A binder for this site had to reconcile oily and charged chemistry. The target, the IIA subunit of a bacterial PTS lactose/cellobiose transporter, offers helices where leucine, isoleucine and methionine lie among glutamates and lysines, with polar loops alongside. Covering the nonpolar side chains risks stripping water from their charged neighbors, which then need new partners.

The target sequence: MSEELQEALEEISMLIIANSGAARSAAFEALQAAKKKDFAQADQLMESAEKSLQTAHEAHRKLLQMDAKGQVDSVSILLCHAQDHLMGSALAGDLIKEMILLYKEK

The starting binder, a nanobody: QVQLQESGGGLVQAGGSLRLSCAASGSDAVILIMGWYRQAPGKQRELVAAISIAGRARYANSVKGRFTISRDNAANTVYLQMNSLKPEDTAVYYCNVRVPGPDKGLIDYWGQGTQVTVSS

The predicted pose of the binder on its target:
């Protein structure tokens, strides 16, 4: 695998990590806003979280497309780390969304 | 096979601005790097700006601070905002994309070029 292709895979992995982190951070901020009954702010922050998560998923899909074409030799620790961040942030977003609904019903 | 369609070139006065765009189509390949090169008469083609799939941009020293590259990954389109244009920016501007190829290397695709002419 060329050094340029390896660098591109690392950049995609870092894009996933950064956007997953941004999504998780925004989702937790939304939860704090919901605890204070600021549901307008909570909804706005969840929208930001969802946009970041969409970006991370789109980057991850590109990695999957490359792998399906045999363009990825192996799974690096960095790629594993990126996928862990994505899955964890996606789950956190889903759970926080439900928790905000509970706060709205109180 | 990636097909590139450039637009936005033309004639502009020194100090003016132009925005180039280039849309890639005709393939499901992942486009890792998109960029702009230019070639003035009698000179070799040179890099102007490139942008990775993650949004990391590089610029030639001669355009840094005046040109901004950006890309829209959903549309497979790259843009070059050219401000404070100088007569020495006059050249044919070529869109370039780099995709994964056989043997785990990268393949370059090139547009046909768009003329930018900056008058004094």
């Amino acid at each position: 695998m060329s050094e340029e292709l390896q660098e591109a895979l690392e950049e995609i992995s870092m894009l996933i990590i950064a956007n997953s982190g941004a999504a998780r951070s925004a989702a937790f901020e939304a939860l704090q806003a919901a605890k204070k009954k600021d549901f307008a702010q909570a909804d706005q922050l969840m929208e930001s979280a969802e946009k970041s998560l969409q970006t991370a998923h789109e980057a991850h899909r590109k990695l999957l497309q490359m792998d399906a074409k045999g363009q990825v030799d192996s799974v690096s620790i960095l790629l594993c780390h990126a996928q862990d961040h994505l899955m964890g942030s996606a789950l956190a977003g889903d759970l926080i969304k439900e928790m905000i609904l509970l706060y709205k019903e109180k | 096979q990636v097909q590139l369609q450039e637009s936005g070139g033309g004639l502009v006065q020194a100090g003016g601005s132009l925005r180039l765009s280039c849309a890639a189509s005709g393939s499901d390949a992942v486009i890792l790097i998109m960029g702009w090169y230019r070639q003035a008469p009698g000179k070799q083609r040179e890099l102007v700006a490139a942008i990775s799939i993650a949004g990391r941009a590089r610029y030639a020293n001669s355009v840094k601070g005046r040109f901004t590259i950006s890309r829209d990954n959903a549309a497979n389109t790259v843009y070059l905002q050219m401000n404070s244009l100088k007569p020495e920016d006059t050249a044919v501007y070529y869109c370039n994309v780099r995709v994964p190829g056989p043997d785990k290397g990268l393949i370059d695709y090139w547009g046909q070029g768009t003329q930018v002419t900056v008058s004094s």

Every structure and effect described here is a prediction, with no binding measurements behind it. Numbering runs sequentially along each chain rather than following an antibody scheme. Each round was compared with the reference, the best design up to then, and all mutations were in the binder's three binding loops, CDR1 to CDR3.

## Round 1: positions 29 and 56

The first mutations were alanine 29 to aspartate in CDR1 and arginine 56 to phenylalanine in CDR2. The old residues only grazed the target's Lys69 and Glu11, respectively.

The pair was computed to be favorable and became the reference. Asp29 formed a salt bridge with target Lys69 and a hydrogen bond to Gln71, while Phe56 lay against Glu11. Binder Pro100 lost touch with target Leu5, but the new contacts apparently outweighed that.

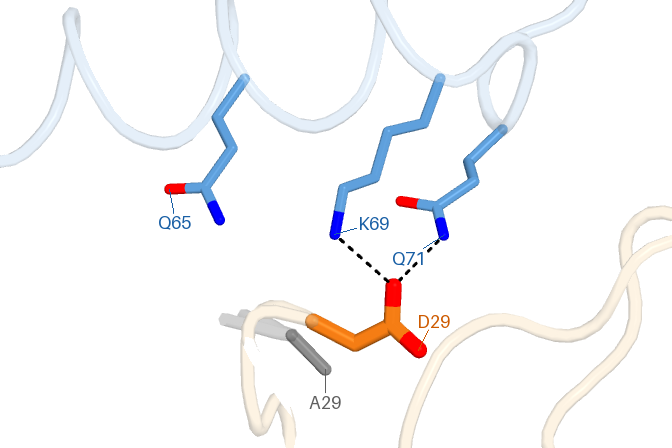
Alanine 29 to aspartate, with the old side chain gray, the new one orange, and target Gln65, Lys69 and Gln71 blue. These views use one predicted model apiece and draw its polar contacts as dashes; the text follows the consensus of the predictions, so the two can differ.

## Round 2: positions 30, 52 and 104

This round changed valine 30 to serine, serine 52 to arginine and lysine 104 to methionine. Val30 rested on the target's Lys62, Gln65 and Met66, and Ser52 hydrogen-bonded to Glu11. Lys104, in CDR3, touched target Met1 and Gln71, hydrogen-bonded to the Ser2 and Gly70 backbones, and formed a salt bridge with Asp73.

The result was computed to be strongly unfavorable, with no reliable binding pose. Methionine cannot pair with aspartate, though all three mutations may have contributed.

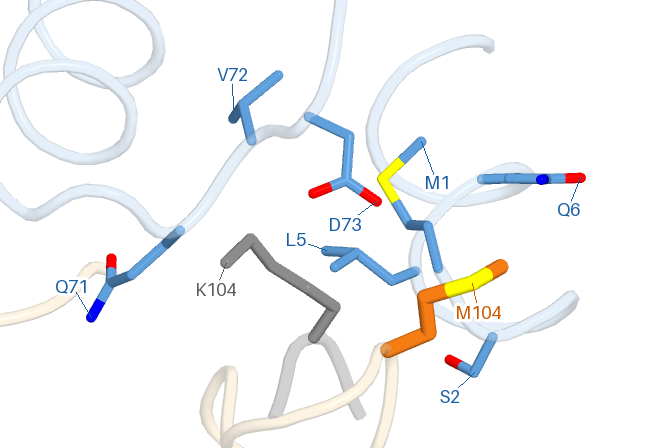
Lysine 104 to methionine, overlaid on the reference pose near target Met1, Gln71 and Asp73.

## Round 3: positions 28 and 104

Next came aspartate 28 to tryptophan and lysine 104 to phenylalanine. Asp28 had backbone hydrogen bonds with the target's Gln65 and Lys69 and a salt bridge to the latter; Lys104 paired with Asp73.

Computed to be highly unfavorable, the variant had no dependable placement. Two charge pairs had been traded for bulky rings, probably a poor fit for these polar surroundings.

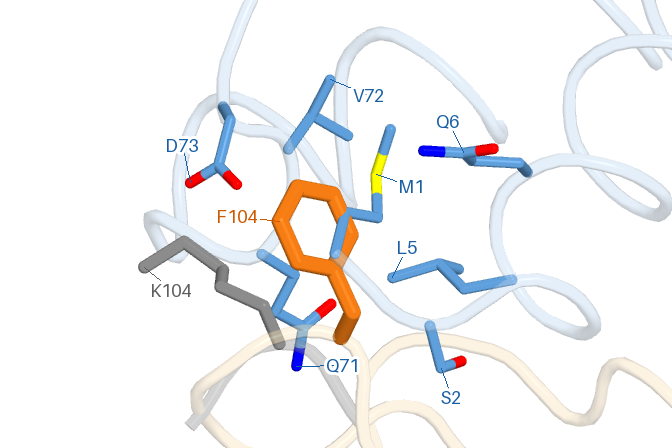
Lysine 104 to phenylalanine, overlaid on the reference pose near target Ser2, Gln71 and Asp73.

## Round 4: positions 29 and 104

Aspartate 29 to phenylalanine was combined with lysine 104 to glycine, replacing partners of the target's Lys69 and Asp73.

The combination was computed to be very unfavorable, and the complex could not be modelled with confidence. Losing both salt bridges may have left that end of the site unanchored.

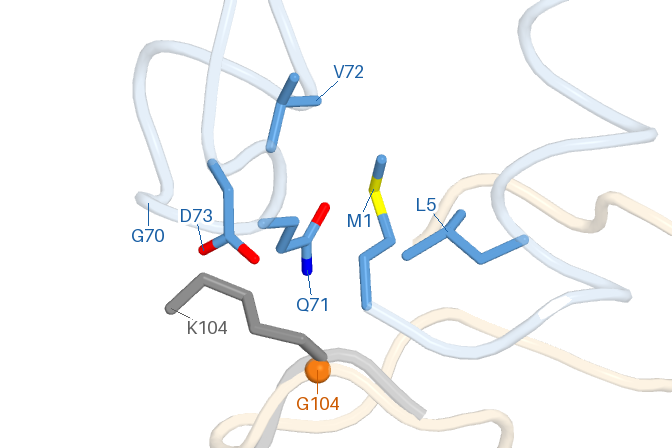
Lysine 104 to glycine, overlaid on the reference pose near target Gly70, Gln71 and Asp73.

## Round 5: positions 29, 32 and 98

The mutations were aspartate 29 to valine, leucine 32 to tyrosine and arginine 98 to histidine. On the target, Asp29 held Lys69 and Gln71, Leu32 sat against Ala8 and Met66, and Arg98 paired with Glu4.

These were computed to be strongly unfavorable, leaving the pose uncertain. Neither valine nor a mostly neutral histidine readily sustains a salt bridge, and tyrosine may have brought a hydroxyl into an oily patch.

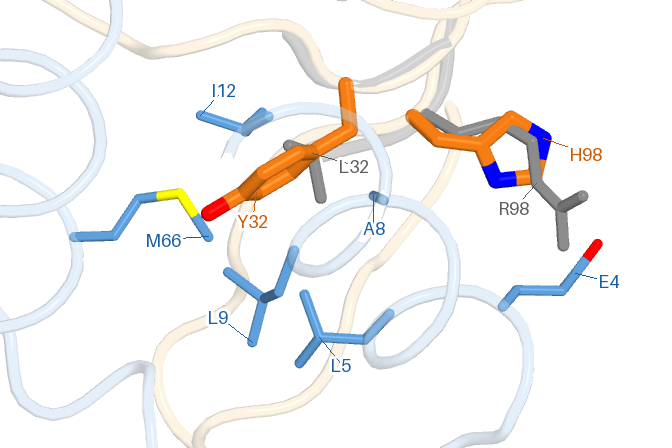
Arginine 98 to histidine and leucine 32 to tyrosine, overlaid on the reference pose near target Glu4, Ala8 and Met66.

## Round 6: positions 29, 30 and 56

This variant carried aspartate 29 to threonine, valine 30 to serine and phenylalanine 56 to histidine. The originals engaged the target's Lys69 and Gln71, its Lys62-to-Met66 stretch, and Glu11, respectively.

The set was computed to be unfavorable. Thr29 merely brushed its partners, and Ser30 kept only target Lys62. His56 gained a hydrogen bond to Glu11, seemingly too little to repay the lost charge pair and packing.

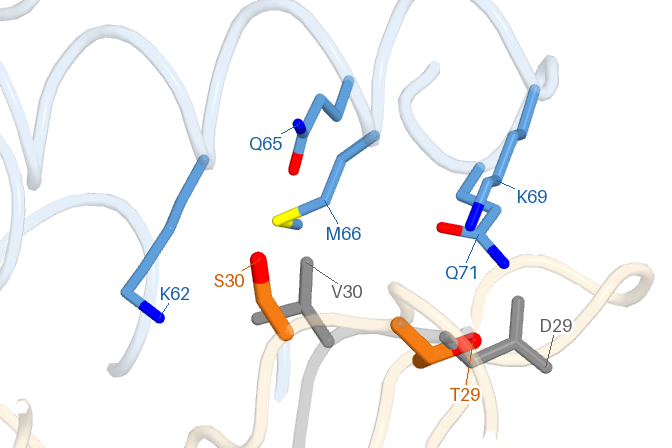
Valine 30 to serine and aspartate 29 to threonine, beside target Lys62, Met66 and Lys69.

## Round 7: positions 56 and 104

Phenylalanine 56 to arginine accompanied lysine 104 to glycine. Phe56 lay on the target's Glu11, and Lys104 reached Met1, Gln71 and Asp73.

The variant was computed to be unfavorable. Arg56 made a salt bridge with Glu11, and Gly104 still hydrogen-bonded to target Ser2 through its backbone. The lysine's other contacts vanished, suggesting that backbone bonds alone were a poor substitute.

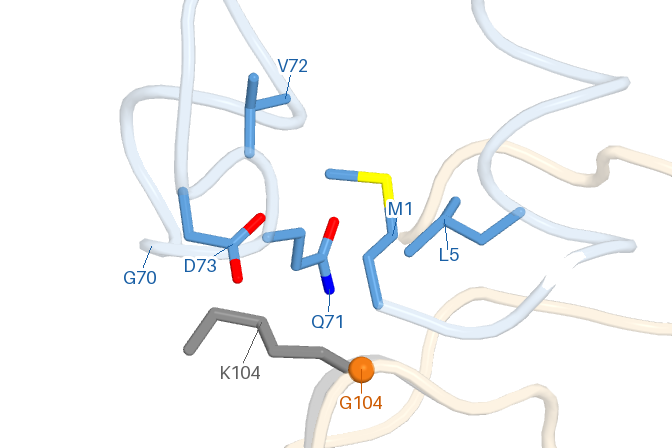
Lysine 104 to glycine, beside target Met1, Gln71 and Asp73.

## Round 8: positions 29 and 32

Aspartate 29 to asparagine altered the partner of target Lys69 and Gln71, while leucine 32 to phenylalanine enlarged the residue over Ala8 and Met66.

Together they were computed to be unfavorable. Phe32 additionally reached target Leu5 and Ile12, but Asn29 hardly met Lys69. Since asparagine resembles aspartate in shape, the missing charge was a likely cause, although the ring was never tested alone.

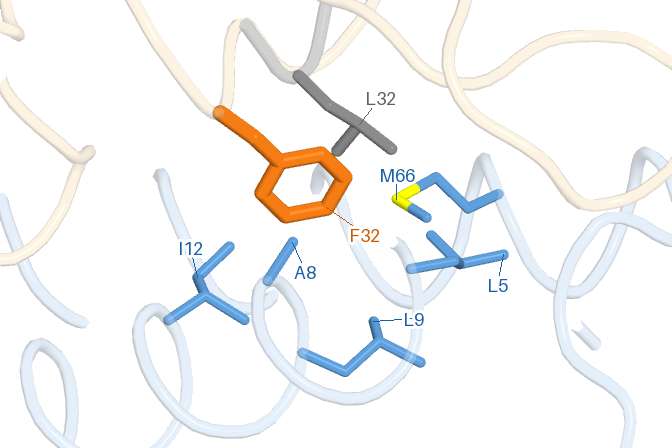
Leucine 32 to phenylalanine, among target Leu5, Ala8, Ile12 and Met66.

## Round 9: positions 52, 53 and 56

CDR2 received serine 52 to asparagine, isoleucine 53 to leucine and phenylalanine 56 to methionine. Ser52 and Phe56 contacted the target's Glu11, and Ile53 touched Ile12 and Lys62.

The effect was computed to be about neutral, so the reference stayed. Asn52 and Leu53 reproduced the old contacts. Met56 found no lasting partner and binder Ala54 left Glu11, hinting that this packing was dispensable here.

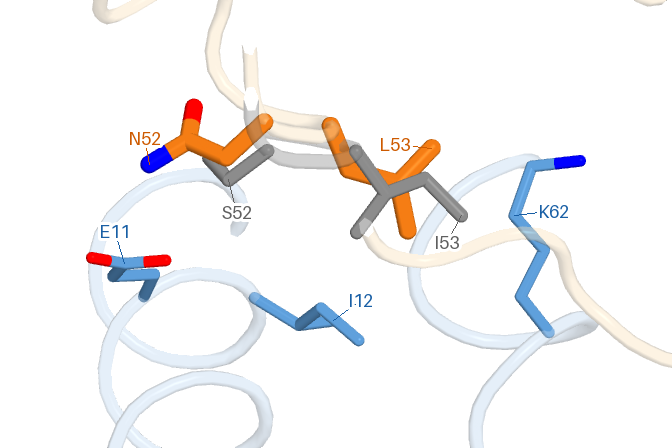
Isoleucine 53 to leucine and serine 52 to asparagine, beside target Glu11, Ile12 and Lys62.

## Round 10: positions 28, 32 and 106

Here the mutations were aspartate 28 to asparagine, leucine 32 to valine and leucine 106 to tyrosine. Asp28 paired with the target's Lys69, Leu32 covered Ala8 and Met66, and Leu106 leaned on Glu4 and Leu5.

They were computed to be markedly unfavorable, yielding no trustworthy pose. Lost charge, shortened reach or added bulk could each have been responsible.

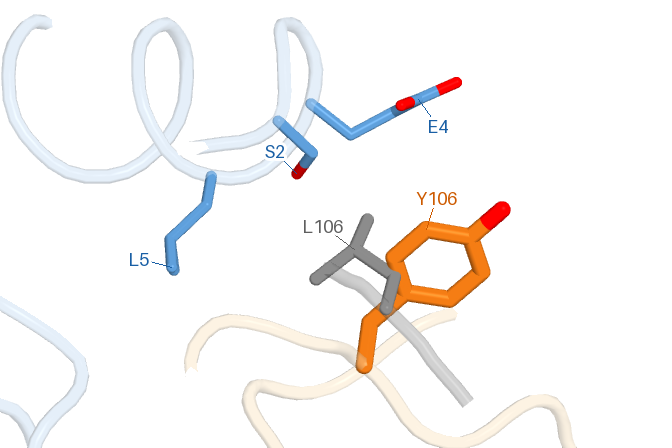
Leucine 106 to tyrosine, beside target Ser2, Glu4 and Leu5.

## Round 11: positions 29 and 105

Aspartate 29 to glycine came with glycine 105 to glutamate. Asp29 held the target's Lys69 and Gln71, whereas Gly105 only skimmed Ser2.

This pairing was computed to be unfavorable. Gly29 scarcely touched Lys69, Glu105 made no stable contact, and binder Lys104 lost its bond to target Gly70. A useful carboxylate had apparently been exchanged for an idle one.

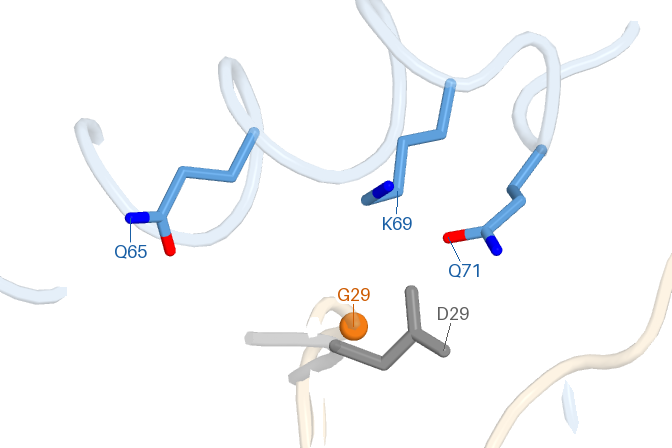
Aspartate 29 to glycine, beside target Gln65, Lys69 and Gln71.

## Round 12: positions 53, 107 and 108

This round tried isoleucine 53 to valine, isoleucine 107 to valine and aspartate 108 to serine. Only Ile53 had steady target contacts, with Ile12 and Lys62.

The trio was computed to be favorable and became the reference. Val53 kept both contacts, while the other two residues remained unengaged. Binder Ala54 gained target Ile12 and Phe56 gained Met14, although Asp28 lost its salt bridge. The smaller valine may have let CDR2 settle closer, but its share could not be separated.

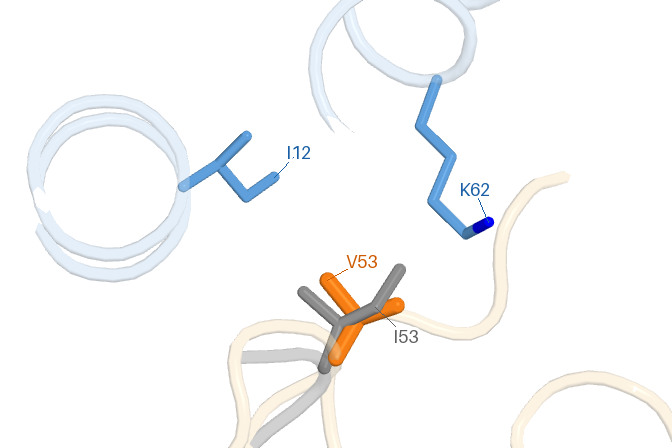
Isoleucine 53 to valine, beside target Ile12 and Lys62.

## Round 13: positions 30 and 54

Valine 30 to aspartate was paired with alanine 54 to leucine. Val30 lay against the target's Lys62 and Met66, and Ala54 against Glu11, Ile12 and Leu15.

The outcome was computed to be severely unfavorable, without a credible pose. A charge beside methionine could be costly, and leucine may have been too large for alanine's niche.

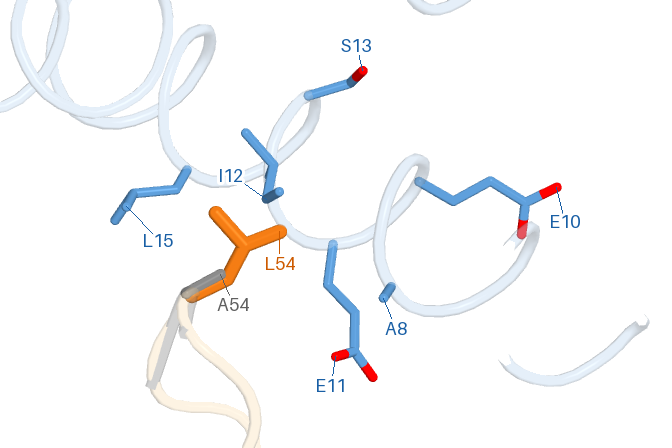
Alanine 54 to leucine, overlaid on the reference pose near target Glu11, Ile12 and Leu15.

## Round 14: positions 56 and 98

The next mutations were phenylalanine 56 to isoleucine and arginine 98 to methionine. Phe56 covered the target's Glu11 and Met14, while Arg98 both lay along Glu4 and paired with its charge.

They were computed to be strongly unfavorable, and no convincing complex emerged. Because position 56 had tolerated methionine in round 9, the lost positive charge at 98 was the likelier explanation.

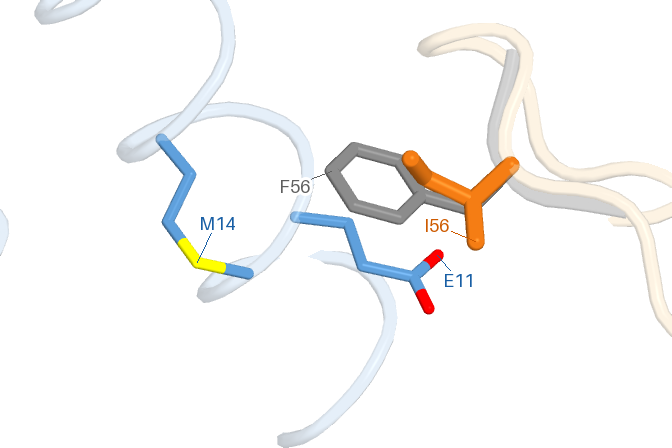
Phenylalanine 56 to isoleucine, overlaid on the reference pose near target Glu11 and Met14.

## Round 15: positions 55 and 105

This variant introduced glycine 55 to methionine and glycine 105 to asparagine. Gly55 had no persistent target contact, and Gly105 brushed Ser2.

Computed to be favorable, it took over as the reference. Met55 stayed unengaged and Asn105 grazed target Ser2 and Leu5. Binder Pro100 gained target Met66, while Lys104 lost its Gly70 bond. These contacts hardly explain the gain; replacing glycines may have stiffened the loops.

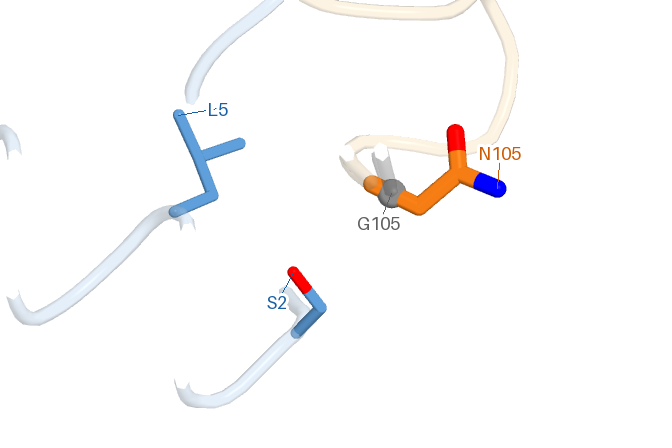
Glycine 105 to asparagine, beside target Ser2 and Leu5.

## Round 16: positions 29 and 104

Aspartate 29 to alanine joined lysine 104 to glycine. Asp29 still held the target's Lys69 and Gln71, and Lys104 now touched Val72 alongside Met1, Ser2, Gln71 and Asp73.

The pair was computed to be highly unfavorable, with the pose unresolved. Each residue had appeared separately in a design that docked, so the two losses probably compounded.

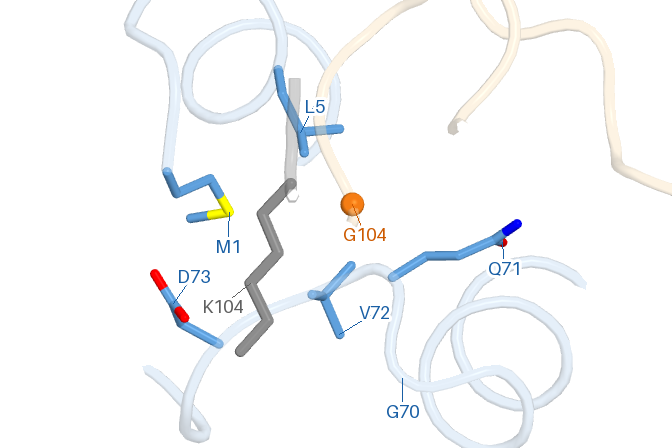
Lysine 104 to glycine, overlaid on the reference pose near target Gln71, Val72 and Asp73.

## Round 17: positions 105 and 106

CDR3 received asparagine 105 to serine and leucine 106 to methionine. Asn105 skimmed the target's Ser2 and Leu5, and Leu106 rested on Glu4 and Leu5.

The change was computed to be essentially neutral, and the reference stood. Met106 preserved leucine's contacts, plausibly through similar size and oiliness, and Ser105 grazed Leu5. Binder Pro100 and Lys104 lost target Met66 and Val72, respectively, at little apparent cost.

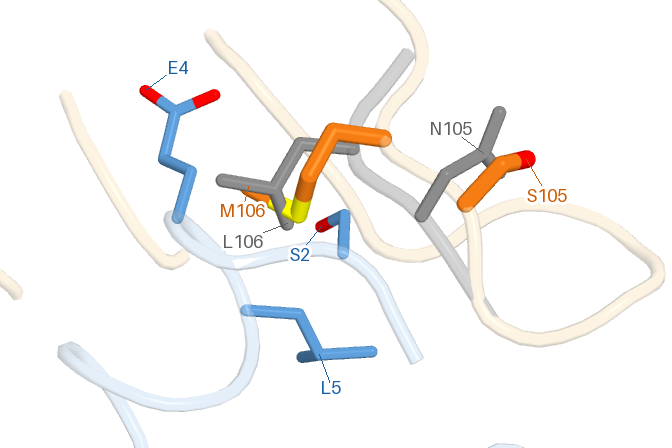
Leucine 106 to methionine and asparagine 105 to serine, beside target Ser2, Glu4 and Leu5.

## Round 18: positions 33 and 98

Isoleucine 33 to phenylalanine was tested with arginine 98 to lysine. Both old residues touched the target's Glu4, Arg98 also through a salt bridge.

This was computed to be favorable, giving a new reference. Phe33 extended to target Ala8, while Lys98 retained the packing and salt bridge. Broader coverage of the helix with the charge intact likely helped.

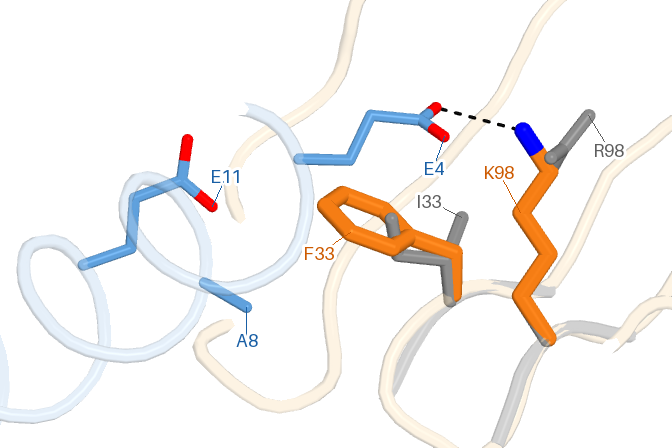
Isoleucine 33 to phenylalanine and arginine 98 to lysine, beside target Glu4, Ala8 and Glu11.

## Round 19: positions 33 and 104

Phenylalanine 33 to isoleucine came with lysine 104 to tryptophan. Phe33 covered the target's Glu4 and Ala8, and Lys104 tied Met1 and Ser2 to the Gln71-to-Asp73 loop.

The variant was computed to be strongly unfavorable and lacked a reliable pose. Earlier references had docked with Ile33, which pointed to the bulky, uncharged tryptophan.

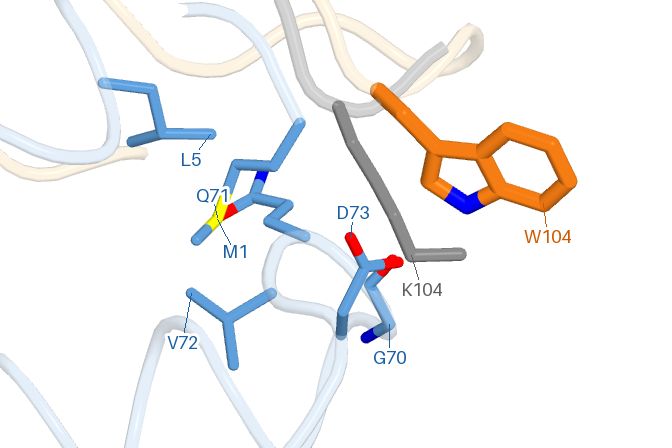
Lysine 104 to tryptophan, overlaid on the reference pose near target Met1, Gln71 and Asp73.

## What the target wants

The best design came from round 18 and carried the mutations of rounds 1, 12, 15 and 18. It was computed to be far more favorable than the start, with a confidently modelled interface.

Its sequence: QVQLQESGGGLVQAGGSLRLSCAASGSDDVILFMGWYRQAPGKQRELVAAISVAMFARYANSVKGRFTISRDNAANTVYLQMNSLKPEDTAVYYCNVKVPGPDKNLVSYWGQGTQVTVSS

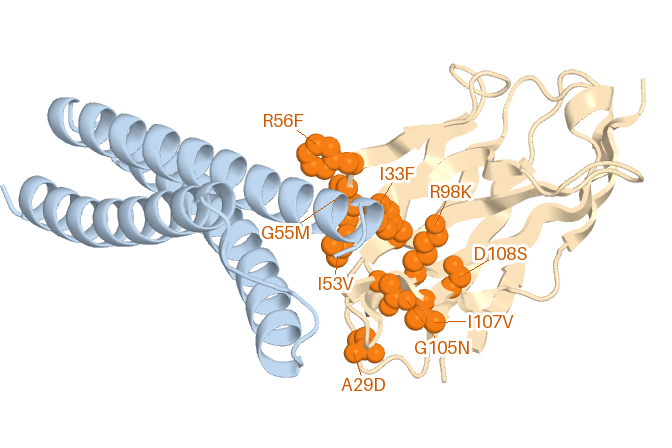
The final complex, with the target pale blue, the binder pale orange and side chains differing from the start as orange spheres.

The predictions favored matched charges: binder Asp29 for target Lys69, Lys104 for Asp73, and lysine or arginine at 98 for Glu4. Binder Ser52 and the unmutated Arg58 supplied polar partners for target Glu11, with Arg58 also pairing with Glu7.

For packing, they favored modest nonpolar binder residues: Val30 and Leu32 on target Met66, Val53 and Ala54 on Ile12, and leucine or methionine at 106 on Leu5. Rings suited position 33, over target Glu4 and Ala8, and position 56, over Glu11 and Met14.

Above all, the predictions argued against removing the charges at binder positions 29, 98 and 104. More tentatively, since mutations always came in groups, they also disfavored a polar residue at 30 or extra bulk at 54.